# Interface edits in a minibinder against a helix-hairpin-helix protein

The target was a helix-hairpin-helix protein from Bacillaceae.

Target sequence: MAKKPNPVLEKARQEAYNKGFKKGVEMGQDNACLIFASKFEGLQEVPGIGPKLMEKIVNHFGREYFEVVEVEKT

Starting binder sequence: GTVTFTVDLSGVDWSDDRRATEQIVEAARRELERRGAASSRLIRLVLINAALLVALLRSQGKTAKRVRFRMPQ

This is the structural model for those sequences.
């Protein structure tokens, strides 16, 4: 009796592979965004980058994407 | 299209940039899930803009109670 790949099992294996690949791509995109976002950490500590310049930088990148509705001083 | 939503930031710990950013993203994720609008793409956009928001507010010595996001879908 010849042993051949079970078509049902082969399809299930391919679907598991595709799912893992898609998740791997999404995790890679998440990591890339985390790395980029981390570059803004401590930017306000750089000599010469004060509140006015920071506002210009943030407006350049995020002007249309967010708006602070309620602000509190600390 | 554009998805617009408001996020409550009252519980955010603003003493650390990374933690504040992570808390804003999580709060936004919960709000988007509540609306049935969550996606990996929207969360990634929120992450970038949360980092910008944190950097801006810390440079100004401020915190925020609420933020409105306006994101392309």

All structures and binding effects were computed, not measured, and may be mistaken.

## The helical face and the paired strand

The first mutant changed binder aspartate 17 to serine and leucine 56 to glutamate. Its predicted grip on the target was tighter, and it became the working design. In helix 1, Ser17 traded a hydrogen bond to the backbone of target Gly42 for one to Gln44, which binder Ala55 and Arg58 now also reached. In helix 2, Glu56 still touched target Val58 but left Met54 and lay near the like-charged Glu55. Neither edit could be credited alone.

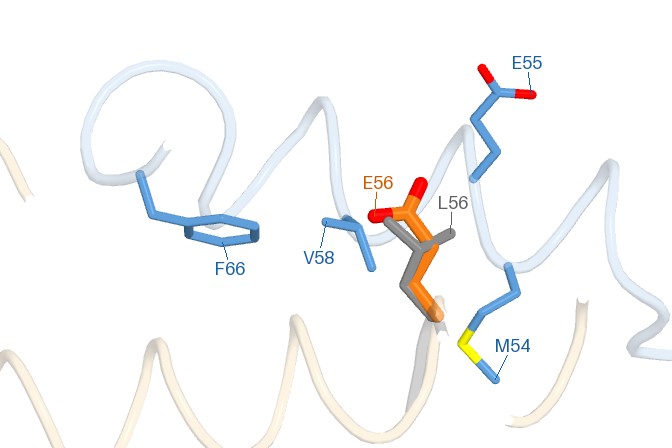
Leucine 56 to glutamate, with the old side chain gray, the new one orange, and target Met54, Glu55, Val58 and Phe66 blue. Throughout, dashed lines are the polar contacts of just the one model drawn; a bond that most other predictions lack is treated as absent in the text.

The arginine 58 to glutamine mutant was predicted to bind about as well as the working design and was not kept. Glutamine preserved the hydrogen bond from helix 2 to target Gln44, suggesting that arginine's extra packing there mattered little.

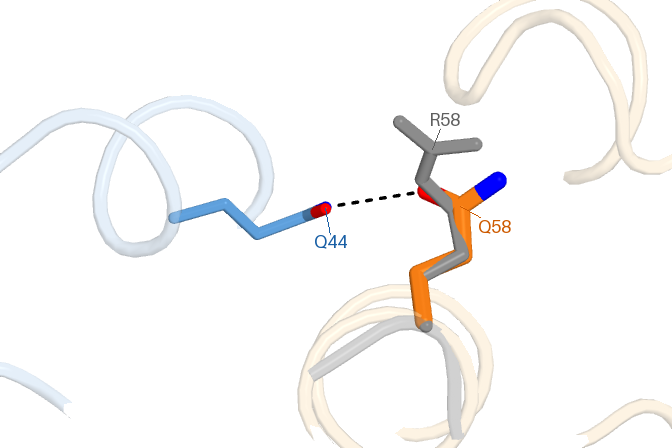
Arginine 58 to glutamine, beside target Gln44.

Changing asparagine 49 to leucine, glycine 61 to alanine, alanine 64 to valine and phenylalanine 69 to asparagine produced far weaker predicted binding, and the edits were dropped. Binder Asn49 in helix 2 and Phe69 in strand 2 had both rested against target Phe66, while the loop backbone at Gly61 had bonded to target Thr74. The mutant could not be placed reliably, so its contacts offered no explanation.

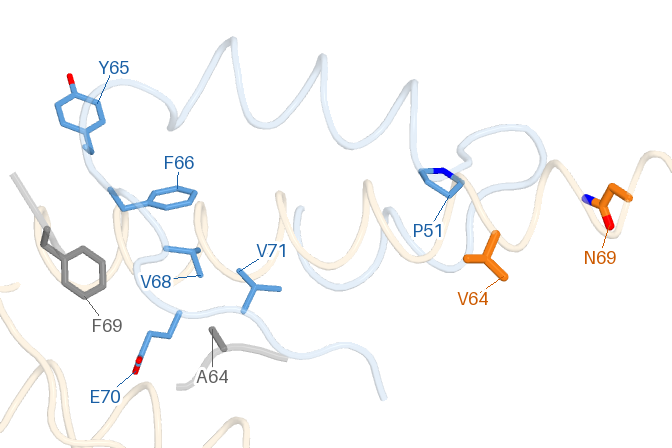
Alanine 64 to valine and phenylalanine 69 to asparagine, overlaid on the earlier pose with target Phe66, Val68 and Val71.

With arginine 58 to leucine, the modelled grip was no tighter or looser, and the working design stood. Leucine lay against target Gln44 without a hydrogen bond, so that bond also appeared dispensable.

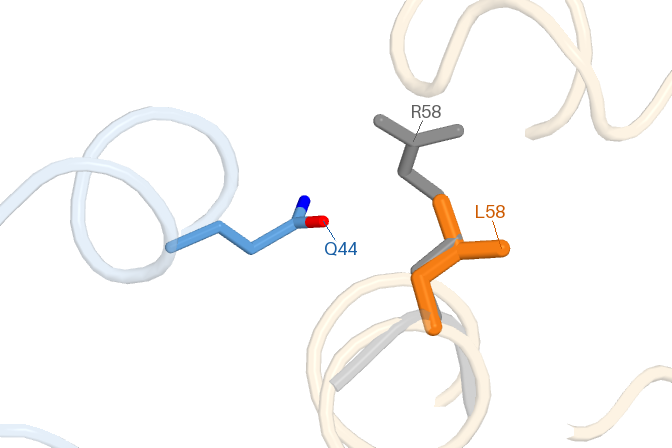
Arginine 58 to leucine, beside target Gln44.

A mutant combining serine 59 to arginine, threonine 63 to arginine, arginine 66 to phenylalanine and phenylalanine 69 to valine was predicted to bind far worse and was discarded. The strand stayed paired with the target and the new arginines added packing, but binder Arg18 lost its salt bridge to target Glu41. The smaller Val69 may also have covered target Phe66 less well, though no edit was isolated.

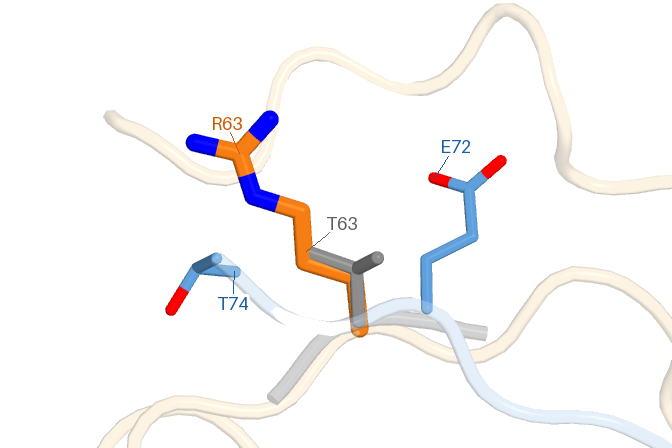
Threonine 63 to arginine near target Glu72 and Thr74, with the old binder overlaid on the new pose.

Glutamate 56 to arginine produced weaker predicted binding and was not kept. Arginine retained contact with target Val58, added packing against Glu55 and Phe66, and hydrogen-bonded to Asn59. These apparent gains did not explain the result.

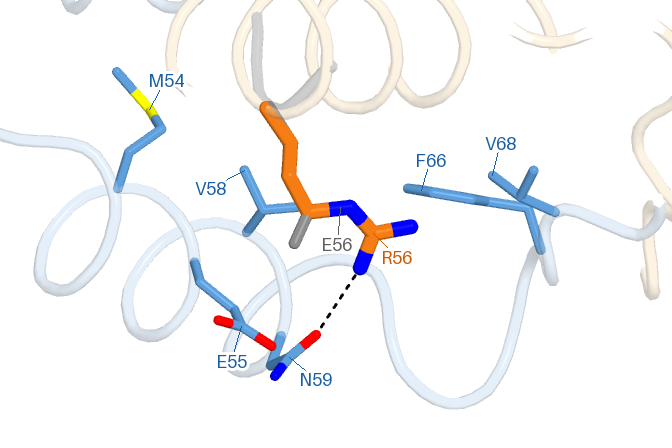
Glutamate 56 to arginine, among target Glu55, Val58, Asn59 and Phe66.

With arginine 44 to glutamate and arginine 66 to lysine, the computed grip was far looser, and both edits were dropped. In helix 2, Arg44 had formed a salt bridge with target Asp30 and a hydrogen bond with Gln29. Glutamate lost both and put a negative charge beside Asp30. This reversal seemed the likelier cause, since binder Lys66 maintained the strand contacts.

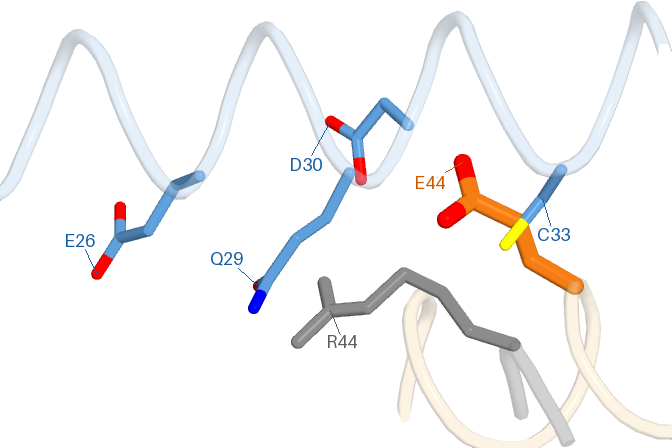
Arginine 44 to glutamate, near target Glu26, Gln29, Asp30 and Cys33.

The glutamate 56 to methionine mutant was predicted to bind about as well, so glutamate stayed. Methionine lay against target Glu55 and Val58 without the charge repulsion, suggesting that a long, neutral side chain could also serve here.

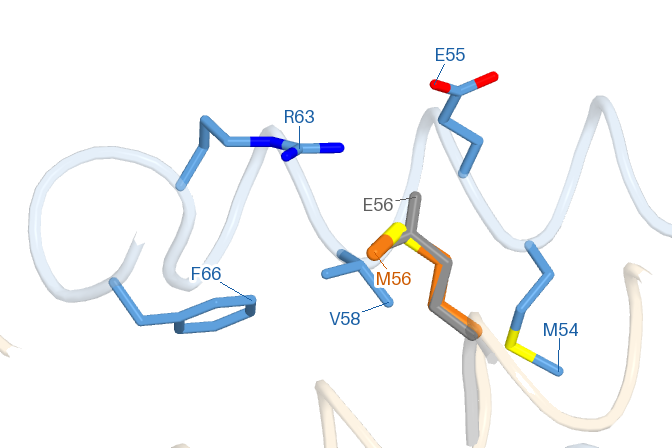
Glutamate 56 to methionine, among target Met54, Glu55, Val58 and Arg63.

## The strand along target Tyr65 to Glu72

Arginine 70 to histidine left predicted binding essentially unaltered and was not adopted. Histidine kept the backbone hydrogen bond to target Tyr65 and exchanged a salt bridge with Glu67 for packing against Tyr65, apparently an even trade.

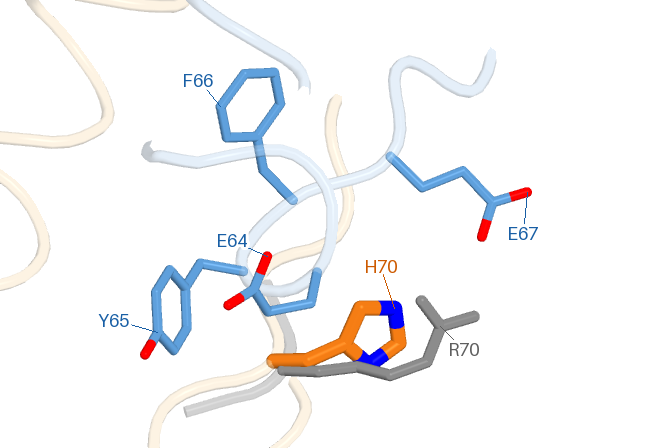
Arginine 70 to histidine, beside target Tyr65 and Glu67.

The next mutant changed glutamate 56 to glutamine, arginine 66 to proline, arginine 68 to methionine and arginine 70 to lysine. Its modelled grip was looser, and it was set aside. Met68 lost the salt bridge to target Glu67, whereas binder Lys70 kept its own and Gln56 still touched target Val58. Proline generally suits strands poorly and may have contributed, although its backbone bond to target Val69 survived.

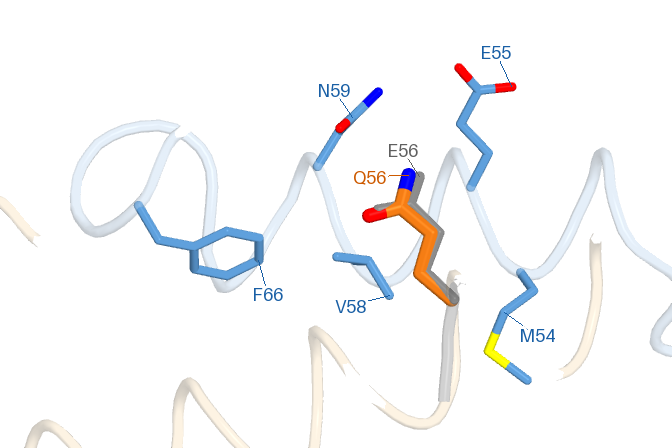
Glutamate 56 to glutamine, near target Glu55, Val58 and Asn59.

The mutant with alanine 64 to leucine and arginine 66 to serine was predicted to bind worse and was dropped. Leu64 made fuller contact with target Val71, but Ser66 lost the backbone bond and packing with target Val69. That loss plausibly outweighed the gain.

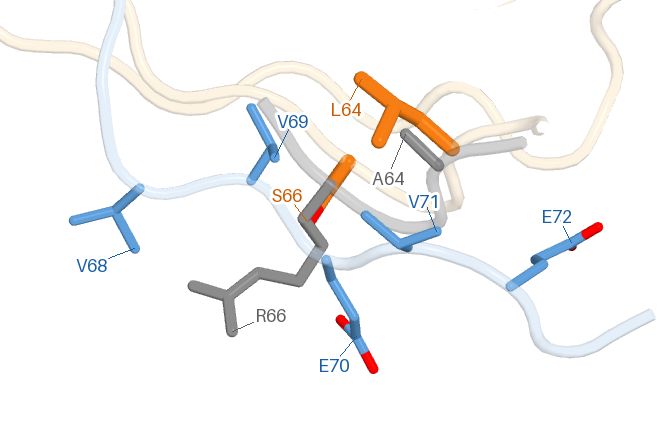
Alanine 64 to leucine and arginine 66 to serine, along target Val68 to Glu72.

## The patch around target Glu41

Alanine 55 to glutamine produced weaker predicted binding, so alanine stayed. The longer helix 2 side chain reached target Phe40 and Glu41 but left Gln44. Binder Ser17 lost its contacts with target Glu41 and Gln44, and binder Ile48 parted from target Phe40, which suggested crowding.

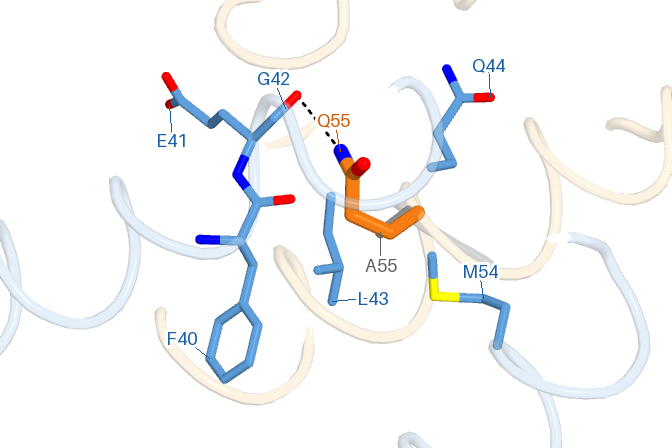
Alanine 55 to glutamine, among target Phe40, Glu41, Gln44 and Met54.

With arginine 18 to histidine, the predicted grip was tighter, and this mutant became the working design. A hydrogen bond replaced the salt bridge to target Glu41, and binder Thr21 gained a bond to the same residue. The more compact histidine may have let helix 1 fit better around that carboxylate.

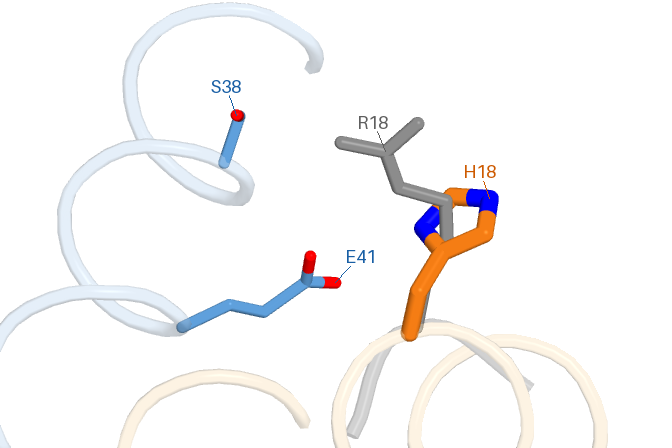
Arginine 18 to histidine, near target Ser38 and Glu41.

## Strand 2 and the length of helix 2

The lysine 62 to leucine mutant was predicted to bind better and became the working design. At the start of strand 2, leucine kept contact with target Val71 and added Lys73, while binder Leu53, Leu57 and Ala64 settled against target Val68. Better nonpolar packing, or removing a positive charge near target Lys73, could explain the gain.

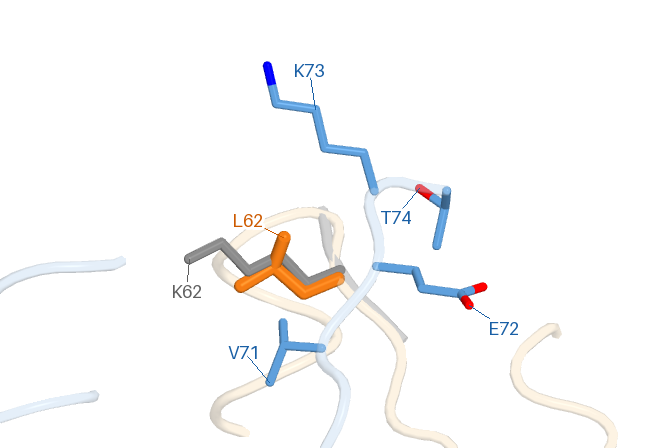
Lysine 62 to leucine, beside target Val71 and Lys73.

Glutamate 56 to aspartate produced weaker computed binding and was not kept. In the current model, Glu56 formed a salt bridge with target Arg63, whereas aspartate touched only Val58. Since the charge was unchanged, shorter reach was the likely cause.

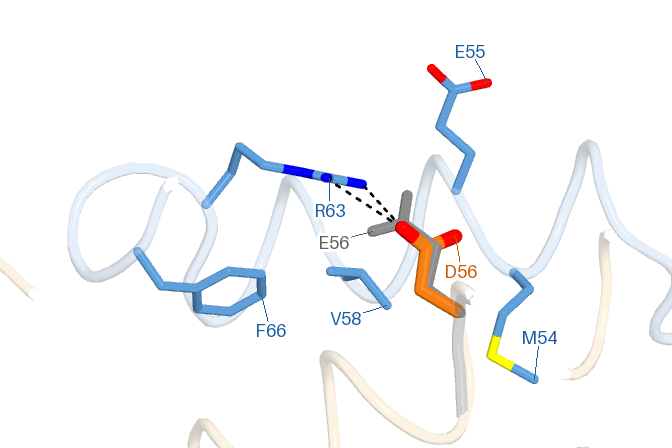
Glutamate 56 to aspartate, near target Glu55, Val58 and Arg63.

Another mutant combined arginine 35 to lysine, isoleucine 48 to leucine, asparagine 49 to isoleucine and threonine 63 to valine. Its predicted grip was tighter, and it became the working design. Lys35 made no stable target contact, and Leu48 kept the same partners, target Cys33, Phe36, Ala37 and Phe40. Binder Ile49 offered a nonpolar surface to target Tyr65 and Phe66, and Val63 added packing against target Glu72 and Thr74. Greater hydrophobic contact may have helped, but the edits were not separated.

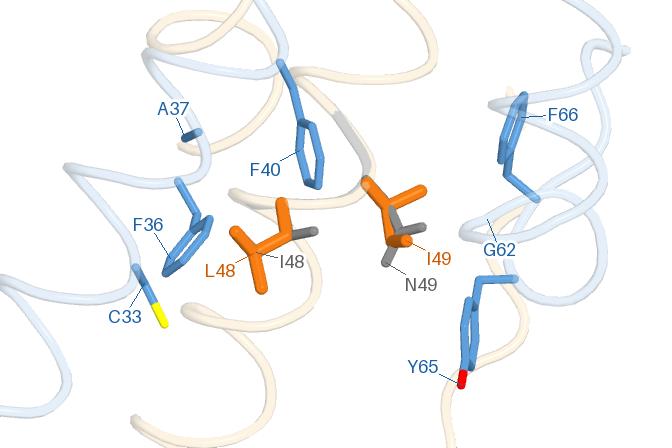
Isoleucine 48 to leucine and asparagine 49 to isoleucine, with target Phe36, Phe40, Tyr65 and Phe66.

The mutant with arginine 44 to histidine, leucine 45 to histidine, leucine 47 to tryptophan and leucine 62 to valine was predicted to bind worse and was discarded. His44 lacked arginine's polar bonds to target Glu26, Gln29 and Asp30. Binder His45 lost target Tyr65, and Trp47 touched target Leu34 but no longer Cys33 or Ala37. Binder Val62 still met target Lys73, so the helix edits seemed more likely responsible.

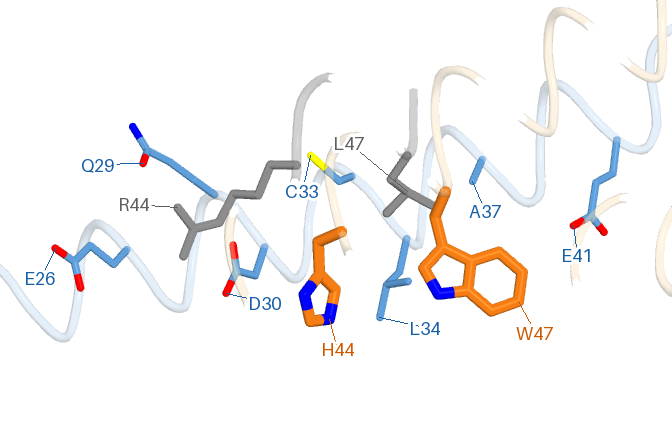
Arginine 44 to histidine and leucine 47 to tryptophan, with target Asp30, Cys33, Leu34 and Ala37.

Changing threonine 21 to aspartate, leucine 45 to lysine, leucine 47 to histidine and arginine 70 to tyrosine produced weaker predicted binding, and the working design stood. Asp21 placed a like charge beside target Glu41 where there had been a hydrogen bond. Binder Lys45 left target Tyr65, and His47 retained only target Ala37. Together these losses probably outweighed the new contacts of binder Tyr70 with target Tyr65, Phe66 and Glu67.

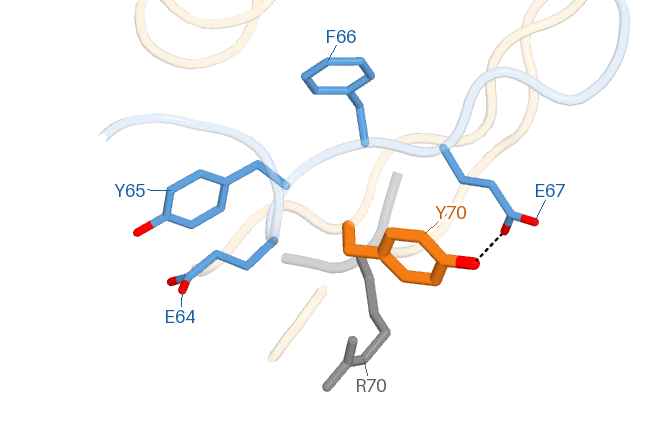
Arginine 70 to tyrosine, beside target Tyr65, Phe66 and Glu67.

## The whole interface

The best design carried Ser17, His18, Lys35, Leu48, Ile49, Glu56, Leu62 and Val63. It was predicted to bind far better than the starting binder, and its interface was modelled with confidence.

Final binder sequence: GTVTFTVDLSGVDWSDSHRATEQIVEAARRELERKGAASSRLIRLVLLIAALLVAELRSQGLVAKRVRFRMPQ

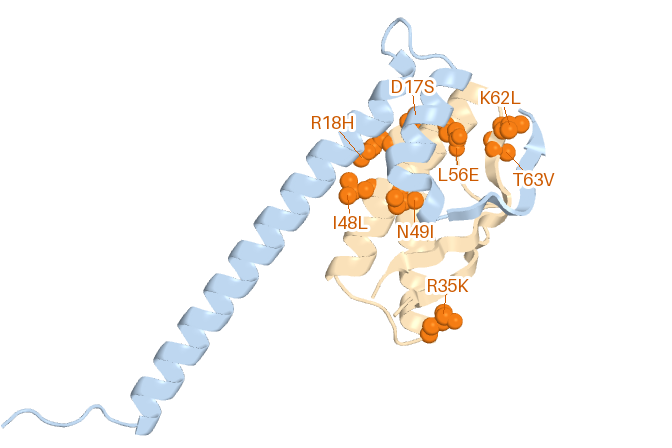
The final complex, with the target pale blue, the binder pale orange and the side chains that differ from the start as orange spheres.

The predictions favored a nonpolar face on binder helix 2, with leucines at 45, 47, 48 and 52 and isoleucine at 49, against the target's Cys33 to Phe40 stretch, Tyr65 and Phe66. Around that face, they favored arginine at 44 opposite target Asp30, a small residue at 55, and glutamate or methionine at 56 over aspartate or arginine. In helix 1, the compact polar Ser17, His18 and Thr21 suited target Glu41 and Gln44. Strand 2 did best with intact backbone pairing, nonpolar residues at 62 and 63, and Arg66, Arg68 and Phe69 retained, although of these positions only 62 was tested alone. Binder positions 58 and 70 tolerated their single edits.

The predictions disfavored enlarging binder position 55 to glutamine. Judging from combined edits, they also disfavored acidic residues facing target Asp30 or Glu41, polar or bulky replacements for binder Leu45 and Leu47, serine or proline at 66, and smaller residues at 69.